The target was a DUF7793 domain-containing protein from Flavobacterium.

Target sequence: MIMIENDNYKLWIDNGLLFSVFKKPTNMTLEDAKSAIELRHSISNNQRQYWCMDLRNLKDTSDEAKKYIDENGEEFLHACAMIVNSHLMKFMVKGFNRMKNRKIPIEIFSSETDAVNWLNKMKERKD

Starting nanobody, numbered sequentially rather than by an antibody scheme: QVQLQESGGGLVQPGGSLRLSCAASGFTFRNYYMSWVRQAPGEGREWVSGITASGDSTDYADSVKGRFTIARDNVKNTLYLLMDSLKSDDTAVYYCAKTIRIRRDVPSIKYLSWGQGTQVTVSS

Here is the predicted structure of the unmutated complex.
């Protein structure tokens, strides 16, 4: 299994989907955002991915990190499904995406199963 | 810009010791798996050792196990290679590398950035 990992963050490819989780409660700084994006680009190997992003351990993201992610975070992606645990966190993520033009489909879910099902439907639409 | 600057190389007799250092800047050192790689004259690159982002796990090529020790200082953003019991076969340019360790049945290393290298010569 292809997997990349540091202390805070884990990425892997399974059944044609890219997965990521925060391994522990995390307050994301600008430097953490830069590293996470570089790791995701590296595992993508110049191929666009259907990304299942588990944000349930993400406690906070600095304004600088949000700006960096908005400007640099959509490369090598077909679509992104975000998994969140909190209505408040869900509003924060949704507000961020609504305030910026999106280049790819992004949807928010409360379960991994629903996120994966949506990503698989996005893959099948090419047919 | 990523910068990796190796130092500590030199001429040493067989059985001797050296400590290599690699000063890192331009990236968040503590977030990356780091490696030492060497290249002997006329040879390809040989991965020597690697260390996890936290420093809690280390990996070594069979040719250097028990003689070399990799370490890192995440406060000083410095990677180290302690080389003991040096042999003539250890003569090479040693490179510090910003790397990703890909975990699978047979582990592999993806190289993101390299230093310019430091020469180690083991000769009587």
């Amino acid at each position: 299994m292809i997997m990349i990992e540091n202390d805070n963050y884990k990425l892997w490819i399974d059944n044609g989907l890219l997965f990521s989780v925060f391994k522990k409660p995390t307050n994301m700084t600008l430097e953490d955002a830069k590293s996470a994006i570089e790791l995701r680009h590296s595992i993508s190997n110049n191929q666009r991915q259907y990304w299942c992003m588990d944000l349930r351990n993400l406690k906070d993201t600095s304004d600088e990190a949000k700006k960096y992610i908005d400007e640099n975070g959509e490369e090598f992606l077909h679509a992104c499904a975000m998994i969140v645990n909190s209505h408040l966190m869900k509003f924060m993520v949704k507000g961020f995406n609504r305030m910026k033009n999106r280049k790819i489909p992004i949807e928010i879910f409360s379960s991994e199963t629903d996120a994966v099902n949506w990503l698989n439907k996005m893959k099948e639409r090419k047919d | 810009q990523v910068q990796l600057q190796e130092s500590g190389g030199g001429l040493v007799q067989p059985g001797g010791s050296l400590r290599l250092s690699c000063a890192a800047s331009g990236f968040t050192f503590r977030n990356y798996y780091m490696s030492w790689v060497r290249q002997a004259p006329g040879e390809g690159r040989e991965w020597v050792s690697g260390i996890t982002a936290s420093g809690d796990s280390t990996d070594y090529a069979d040719s250097v196990k028990g003689r070399f020790t990799i370490a890192r200082d995440n406060v000083k953003n410095t990677l180290y290679l302690l080389m003991d019991s040096l042999k003539s076969d250890d003569t090479a340019v040693y490179y510090c590398a910003k790397t990703i360790r890909i975990r699978r049945d047979v582990p592999s290393i993806k190289y993101l950035s390299w230093g310019q290298g430091t020469q180690v010569t083991v000769s009587s």

All structures and effects described here were predicted by computation, not measured.

## Trial 1: I102P

The first trial examined I102P in the binder's CDR3 loop, and predicted binding was diminished relative to the template, the best design so far. I102 had only grazed target I2 and M3, yet the proline variant could not be placed on the target with confidence. Proline restricts the backbone and lacks an amide hydrogen, so it may have disturbed the shape of the loop. The starting design remained the template.

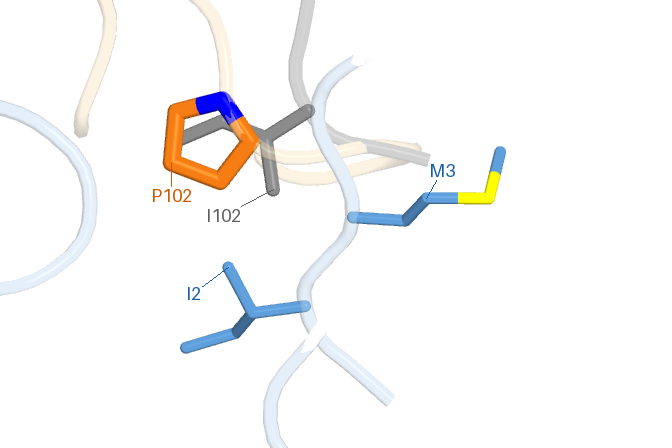
I102P is shown with the old side chain in gray, the new one in orange, and target I2 and M3 in blue. Here and below, any dashes link polar atoms that lie close in one sampled model; the text goes by what most predictions agree on, which may be fewer bonds.

## Trial 2: R104M

For the R104M variant, binding was predicted to deteriorate, and the change was dropped. R104, further along CDR3, had made marginal contact with target M1. Methionine offered a long, uncharged side chain that might have suited this nonpolar neighbor, but no reliable binding arrangement emerged. The faint original contact did not explain the loss.

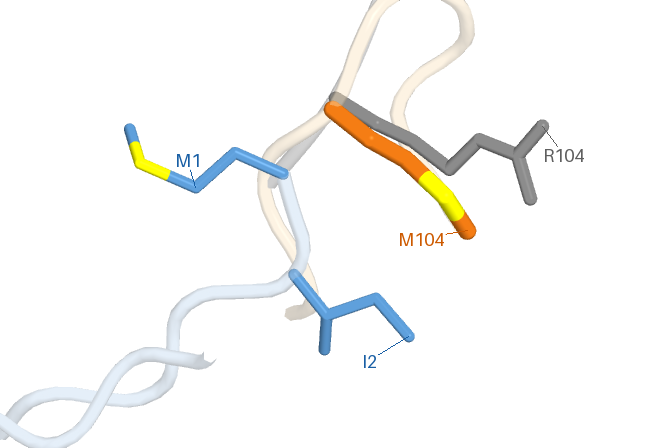
R104M is shown beside target M1 and I2.

## Trial 3: L112N

When L112N was applied, the modelled association weakened, so leucine stayed. This CDR3 residue had rested lightly against target E38 and S42, whereas with asparagine the binder's position became uncertain. Asparagine is similar in size but polar, which suggested that a nonpolar surface was useful here, either against the target or in support of the loop.

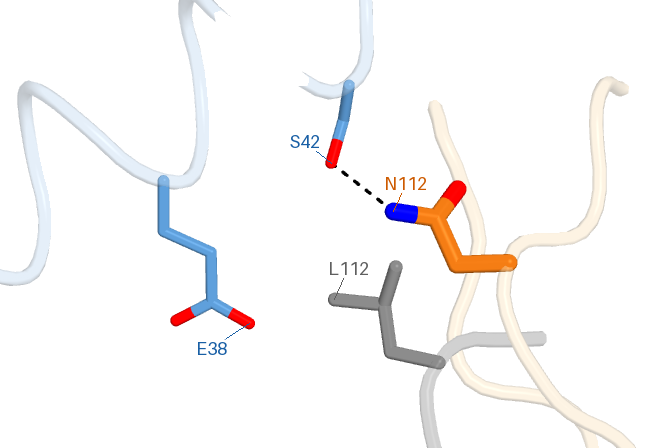
L112N is shown with target E38 and S42.

## Trial 4: Y32V

This trial tested Y32V in CDR1, which reduced predicted binding and was set aside. Binder Y32 had lain against S35 and E38 on a target helix and formed hydrogen bonds to both. Valine has neither the reach of the ring nor its hydroxyl group, a plausible reason why the variant gave no well-defined complex.

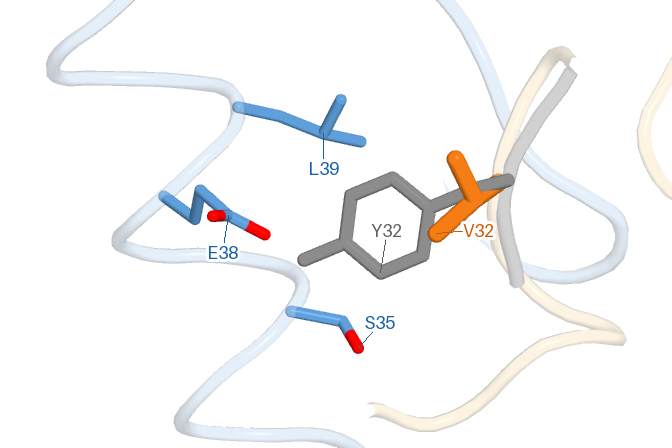
Y32V is shown with target S35, E38 and L39.

## Trial 5: T28A

For the T28A variant, computed binding improved greatly. T28 in CDR1 had packed against E31 of the target helix, and alanine did the same, so the contacts did not account for the gain. Possibly the smaller side chain let CDR1 settle more comfortably, or spared the cost of stripping water from a hydroxyl group. T28A was carried forward in the new template.

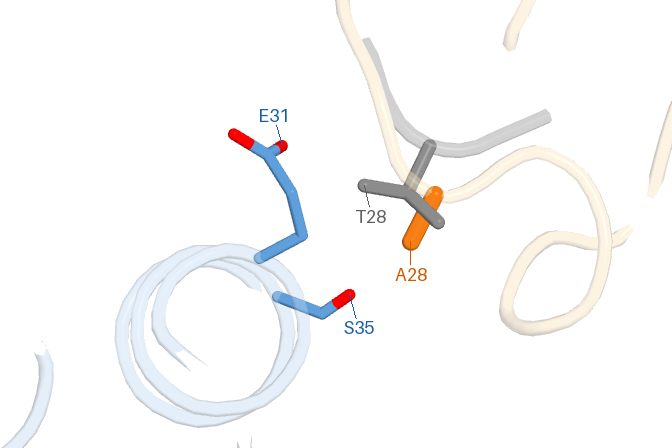
T28A is shown with target E31 and S35.

## Trial 6: R101G

When R101G was introduced, the predicted interaction weakened sharply, and arginine was retained. R101 in CDR3 had only brushed target M3 and I4. Glycine made no persistent contact, although neighboring binder I100 gained packing against target S42. So large a loss from so small a contact pointed to an indirect cause, perhaps excess flexibility in a stretch of loop that needed to hold its shape.

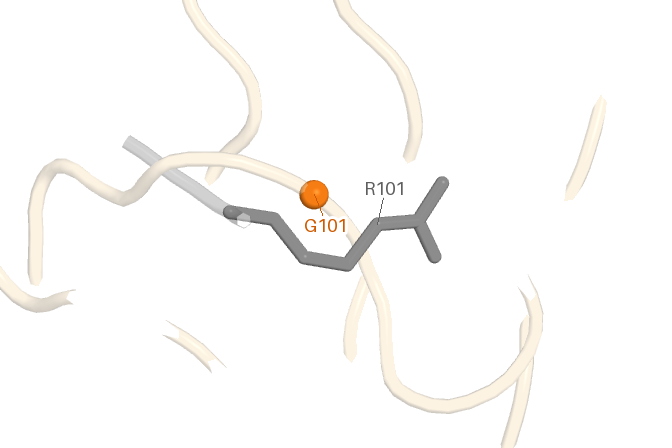
R101G is shown with no target residue near enough to be drawn.

## Trial 7: Y32D

Y32D was examined next, and predicted binding was greatly diminished. In the template, binder Y32 packed against target S35 and E38 and formed a hydrogen bond to E38. The aspartate variant had no dependable placement and was discarded. Besides removing the ring, the change would have put a negative charge near target E38, where repulsion probably added to the cost.

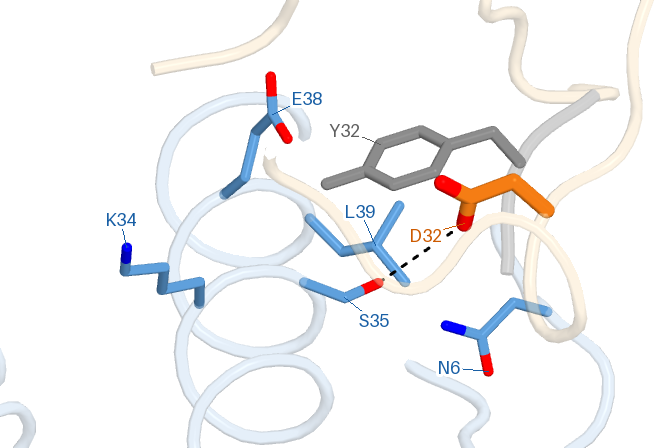
Y32D is shown among target N6, K34, S35, E38 and L39.

## Trial 8: I100S

For the I100S variant, modelled binding deteriorated severely, and the template was kept. I100 in CDR3 had touched both I4 on a target strand and L39 on the helix, bridging two nonpolar side chains. With serine, the complex could not be predicted confidently. A small polar residue was presumably unable to cover this hydrophobic patch.

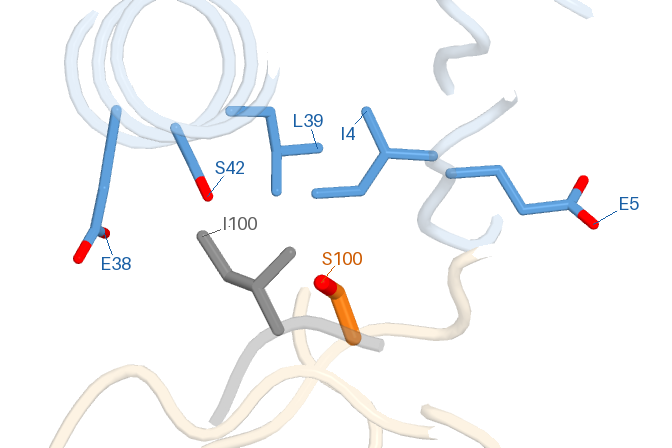
I100S is shown with target I4, E5, E38, L39 and S42.

## Trial 9: Y32Q

When Y32Q was applied, computed binding became much weaker, and the change was rejected. Tyrosine's packing against target S35 and E38 and its hydrogen bond to E38 gave way to an uncertain binding mode. Glutamine is neutral and can form hydrogen bonds, so that ability alone seemed insufficient. Taken with valine and aspartate, it suggested that the site favored a broad, rigid ring holding a polar group at the proper distance.

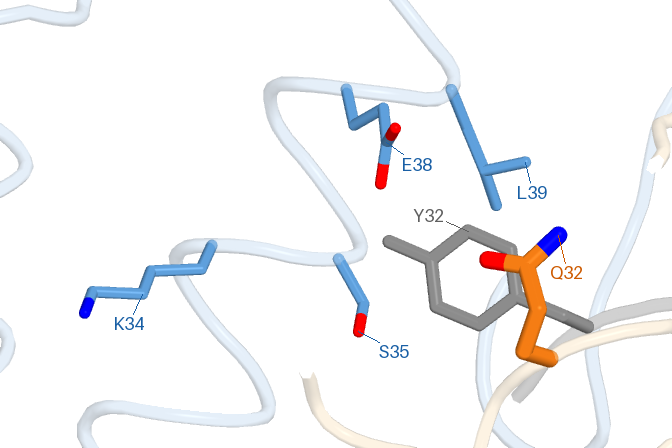
Y32Q is shown with target K34, S35, E38 and L39.

## Trial 10: K110H

This trial examined K110H, which lowered predicted binding and was not adopted. K110 in CDR3 lightly touched target S42 in the template, and in the starting design it had formed a hydrogen bond to that residue's backbone. Histidine held no lasting contact with the target. Being shorter and mostly uncharged, it was probably less able to reach and engage polar groups at the end of the helix.

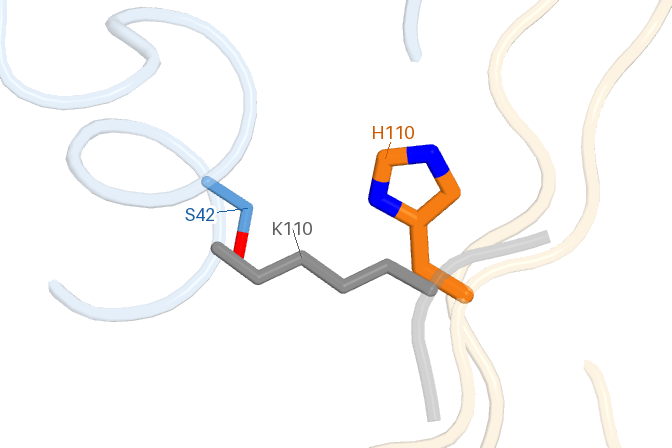
K110H is shown beside target S42.

## Trial 11: R103K

For the R103K variant, binding was predicted to remain about the same. The backbone of R103 in CDR3 had formed a hydrogen bond with the backbone of target M3, a strand residue. Lysine preserved that bond and added packing against M3. A bond between main chains requires no particular side chain, which likely explained the tolerance. The template kept arginine.

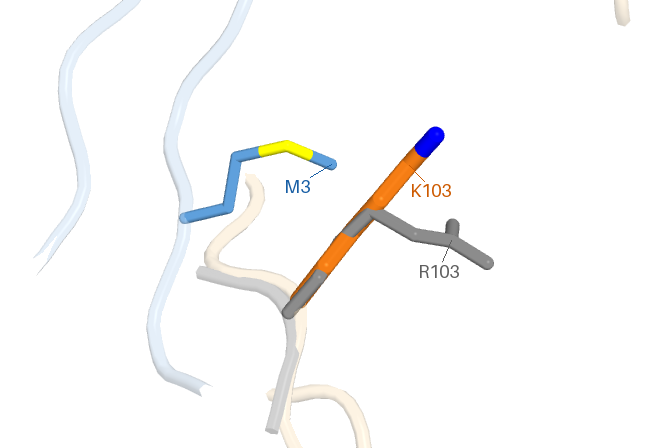
R103K is shown beside target M3.

## Trial 12: A53S

When A53S was made in CDR2, the modelled interaction strengthened. Alanine had packed against target N6, whereas serine formed a hydrogen bond to the backbone of target D7, in the loop that follows the strand. Loops often leave peptide groups available for bonding, and the added hydroxyl appeared to exploit one with little extra bulk. A53S joined T28A in the template.

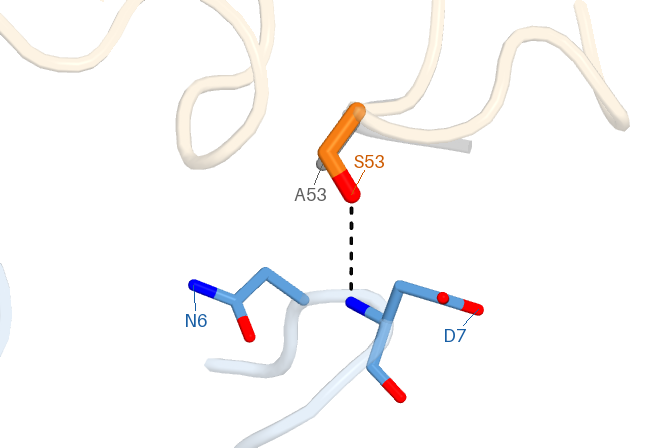
A53S is shown with target N6 and D7.

## Trial 13: R101K

R101K was tested here, and predicted binding was essentially unaffected. Lysine skimmed target M3 and I4 just as arginine had, so the guanidinium group seemed dispensable. The contrast with glycine suggested a need for a long side chain, a positive charge or simply a less flexible backbone, though these variants could not distinguish among them. R101 stayed in the template.

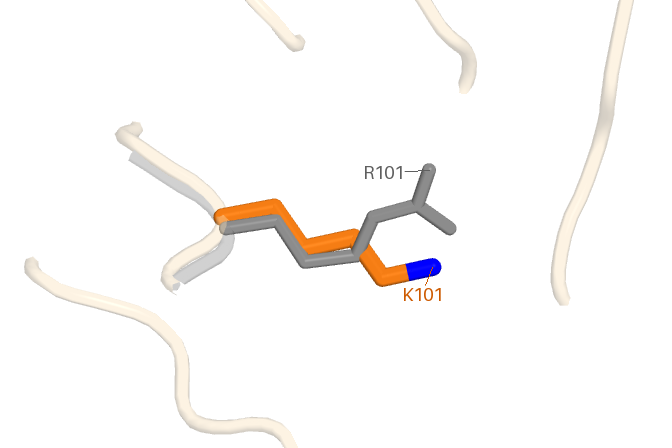
R101K is shown without target residues, none being close enough to draw.

## Trial 14: R104G

For the R104G variant, computed binding improved. Arginine had grazed target M1, and glycine made only slight contact with M1 and I2, but the packing shifted elsewhere. Binder I102 settled against target I2, binder I100 exchanged target L39 for S42, and binder Y32 picked up L39. Glycine's small size and backbone freedom may have let CDR3 seat itself more favorably. The change was added to the template alongside T28A/A53S.

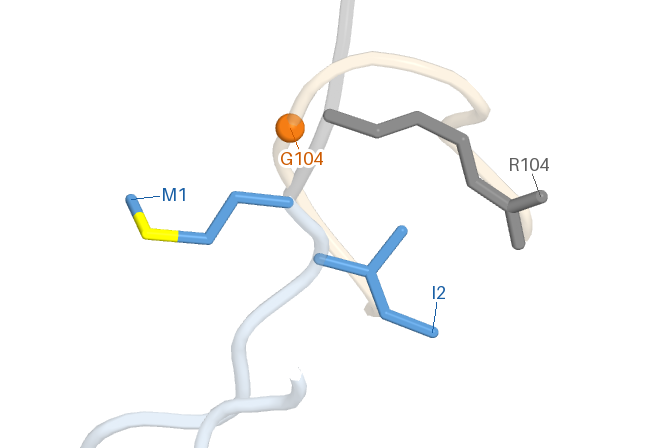
R104G is shown with target M1 and I2.

## Trial 15: G104E

When G104E was applied, predicted binding weakened, and glycine was retained. Glutamate packed against target I2, which glycine had only brushed, but the previous rearrangement was undone. Binder I102 lost target I2, binder Y32 lost target L39, and binder I100 returned from target S42 to L39. Since methionine had also fared poorly in the starting design, the advantage at this position seemed to lie in glycine itself more than in removing a positive charge.

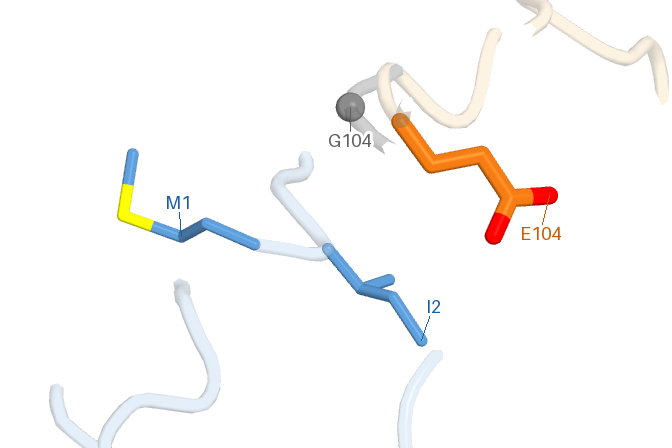
G104E is shown with target M1 and I2.

## Trial 16: R103Y

This trial examined R103Y, which left modelled binding about the same and was not carried forward. Tyrosine kept the main-chain hydrogen bond to target M3 and also packed against that residue, while contact with target L39 passed from binder Y32 to I100. The tolerance of both lysine and an uncharged aromatic residue supported the view that position 103 contributed chiefly through its backbone.

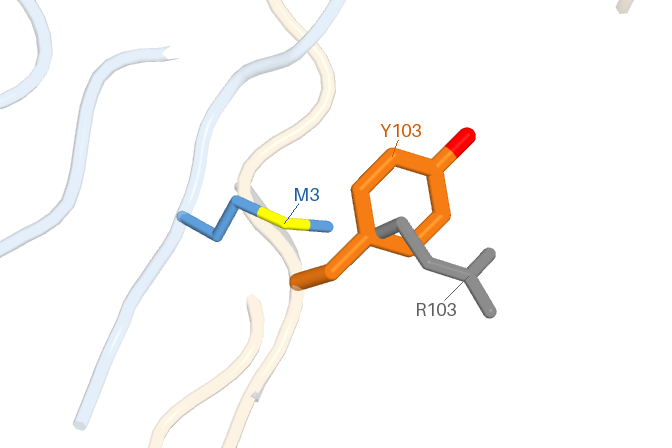
R103Y is shown beside target M3.

## Trial 17: S54K

For the S54K variant, predicted affinity was largely unchanged, and serine stayed. S54 in CDR2 had scarcely reached target D7. Lysine packed against D7 and formed a salt bridge with it, and binder Y32 gained a hydrogen bond to target S35. The benefit of pairing the charges may have been offset by the cost of desolvating them and immobilizing a flexible side chain.

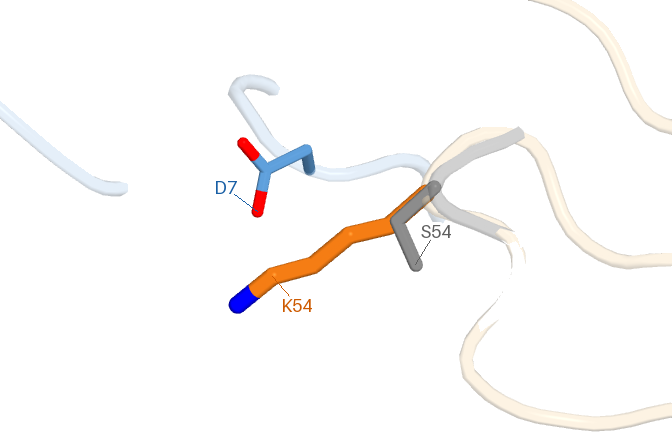
S54K is shown beside target D7.

## Trial 18: S54T

When S54T was introduced, the computed interaction held at about the same strength. Threonine's extra methyl group turned a glancing contact with target D7 into packing, but a nonpolar group probably had little to gain beside an aspartate. As with lysine, closer contact at this position brought no clear advantage, and the template was left as it was.

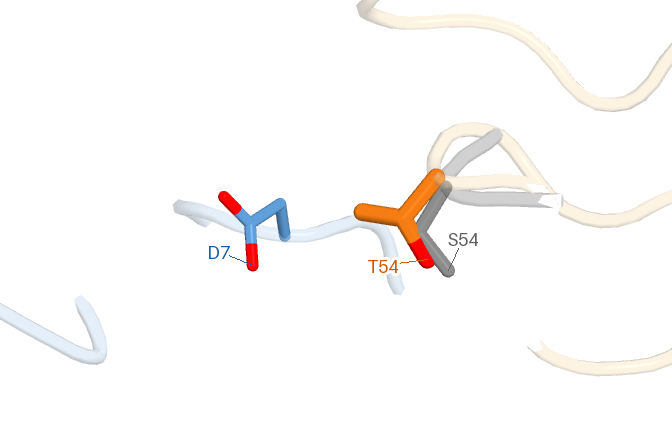
S54T is shown beside target D7.

## The final design and the target's preferences

The best design was T28A/A53S/R104G. It was predicted to bind far better than the starting nanobody, and its interface was modelled with confidence.

Final sequence: QVQLQESGGGLVQPGGSLRLSCAASGFAFRNYYMSWVRQAPGEGREWVSGITSSGDSTDYADSVKGRFTIARDNVKNTLYLLMDSLKSDDTAVYYCAKTIRIRGDVPSIKYLSWGQGTQVTVSS

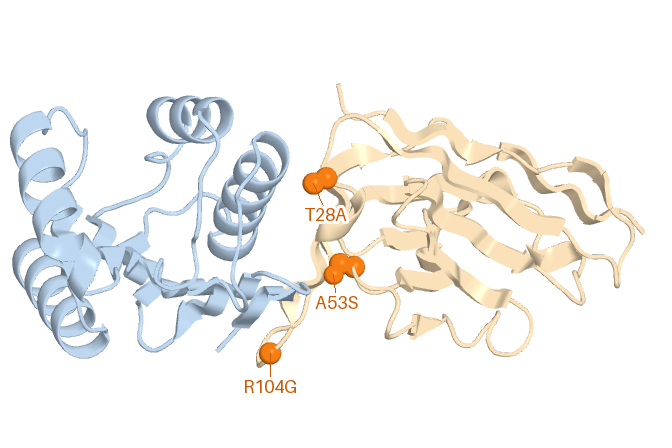
The whole final complex is shown with the target in pale blue, the binder in pale orange and the side chains changed by T28A/A53S/R104G as orange spheres.

The predictions favored a binder that engaged both the target's helix and its N-terminal strand. The clearest anchors were a tyrosine at binder position 32, lying against target S35 and L39 with a hydrogen bond to E38, and a hydrophobic isoleucine at 100, against target I4 and S42. A long, positive lysine at 110 bonded to target N45 and the S42 backbone, and a nonpolar leucine at 112 rested on target E38. Binder R30 and K98 formed salt bridges with target D32 and E38, respectively, and binder N31 formed hydrogen bonds to target N6, D32 and S35, although these binder positions were never varied.

Along the target's N-terminal segment, binder I102 packed against I2 and I4, while the backbones of binder R103 and D105 paired with those of target M3 and M1. Small residues were favored at three binder positions: alanine at 28, glycine at 104 and serine at 53, although the serine's hydrogen bond was not among the final contacts. Position 101 accepted arginine or lysine, and positions 54 and 103 tolerated every replacement tried without rewarding the added contacts.

The predictions argued against replacing the ring at 32, placing a polar residue at 100 or 112, or exchanging lysine for histidine at 110. They also disfavored proline at 102, glycine at 101 and long side chains at 104, which suggested that CDR3 benefited from flexibility only at a particular point along the loop.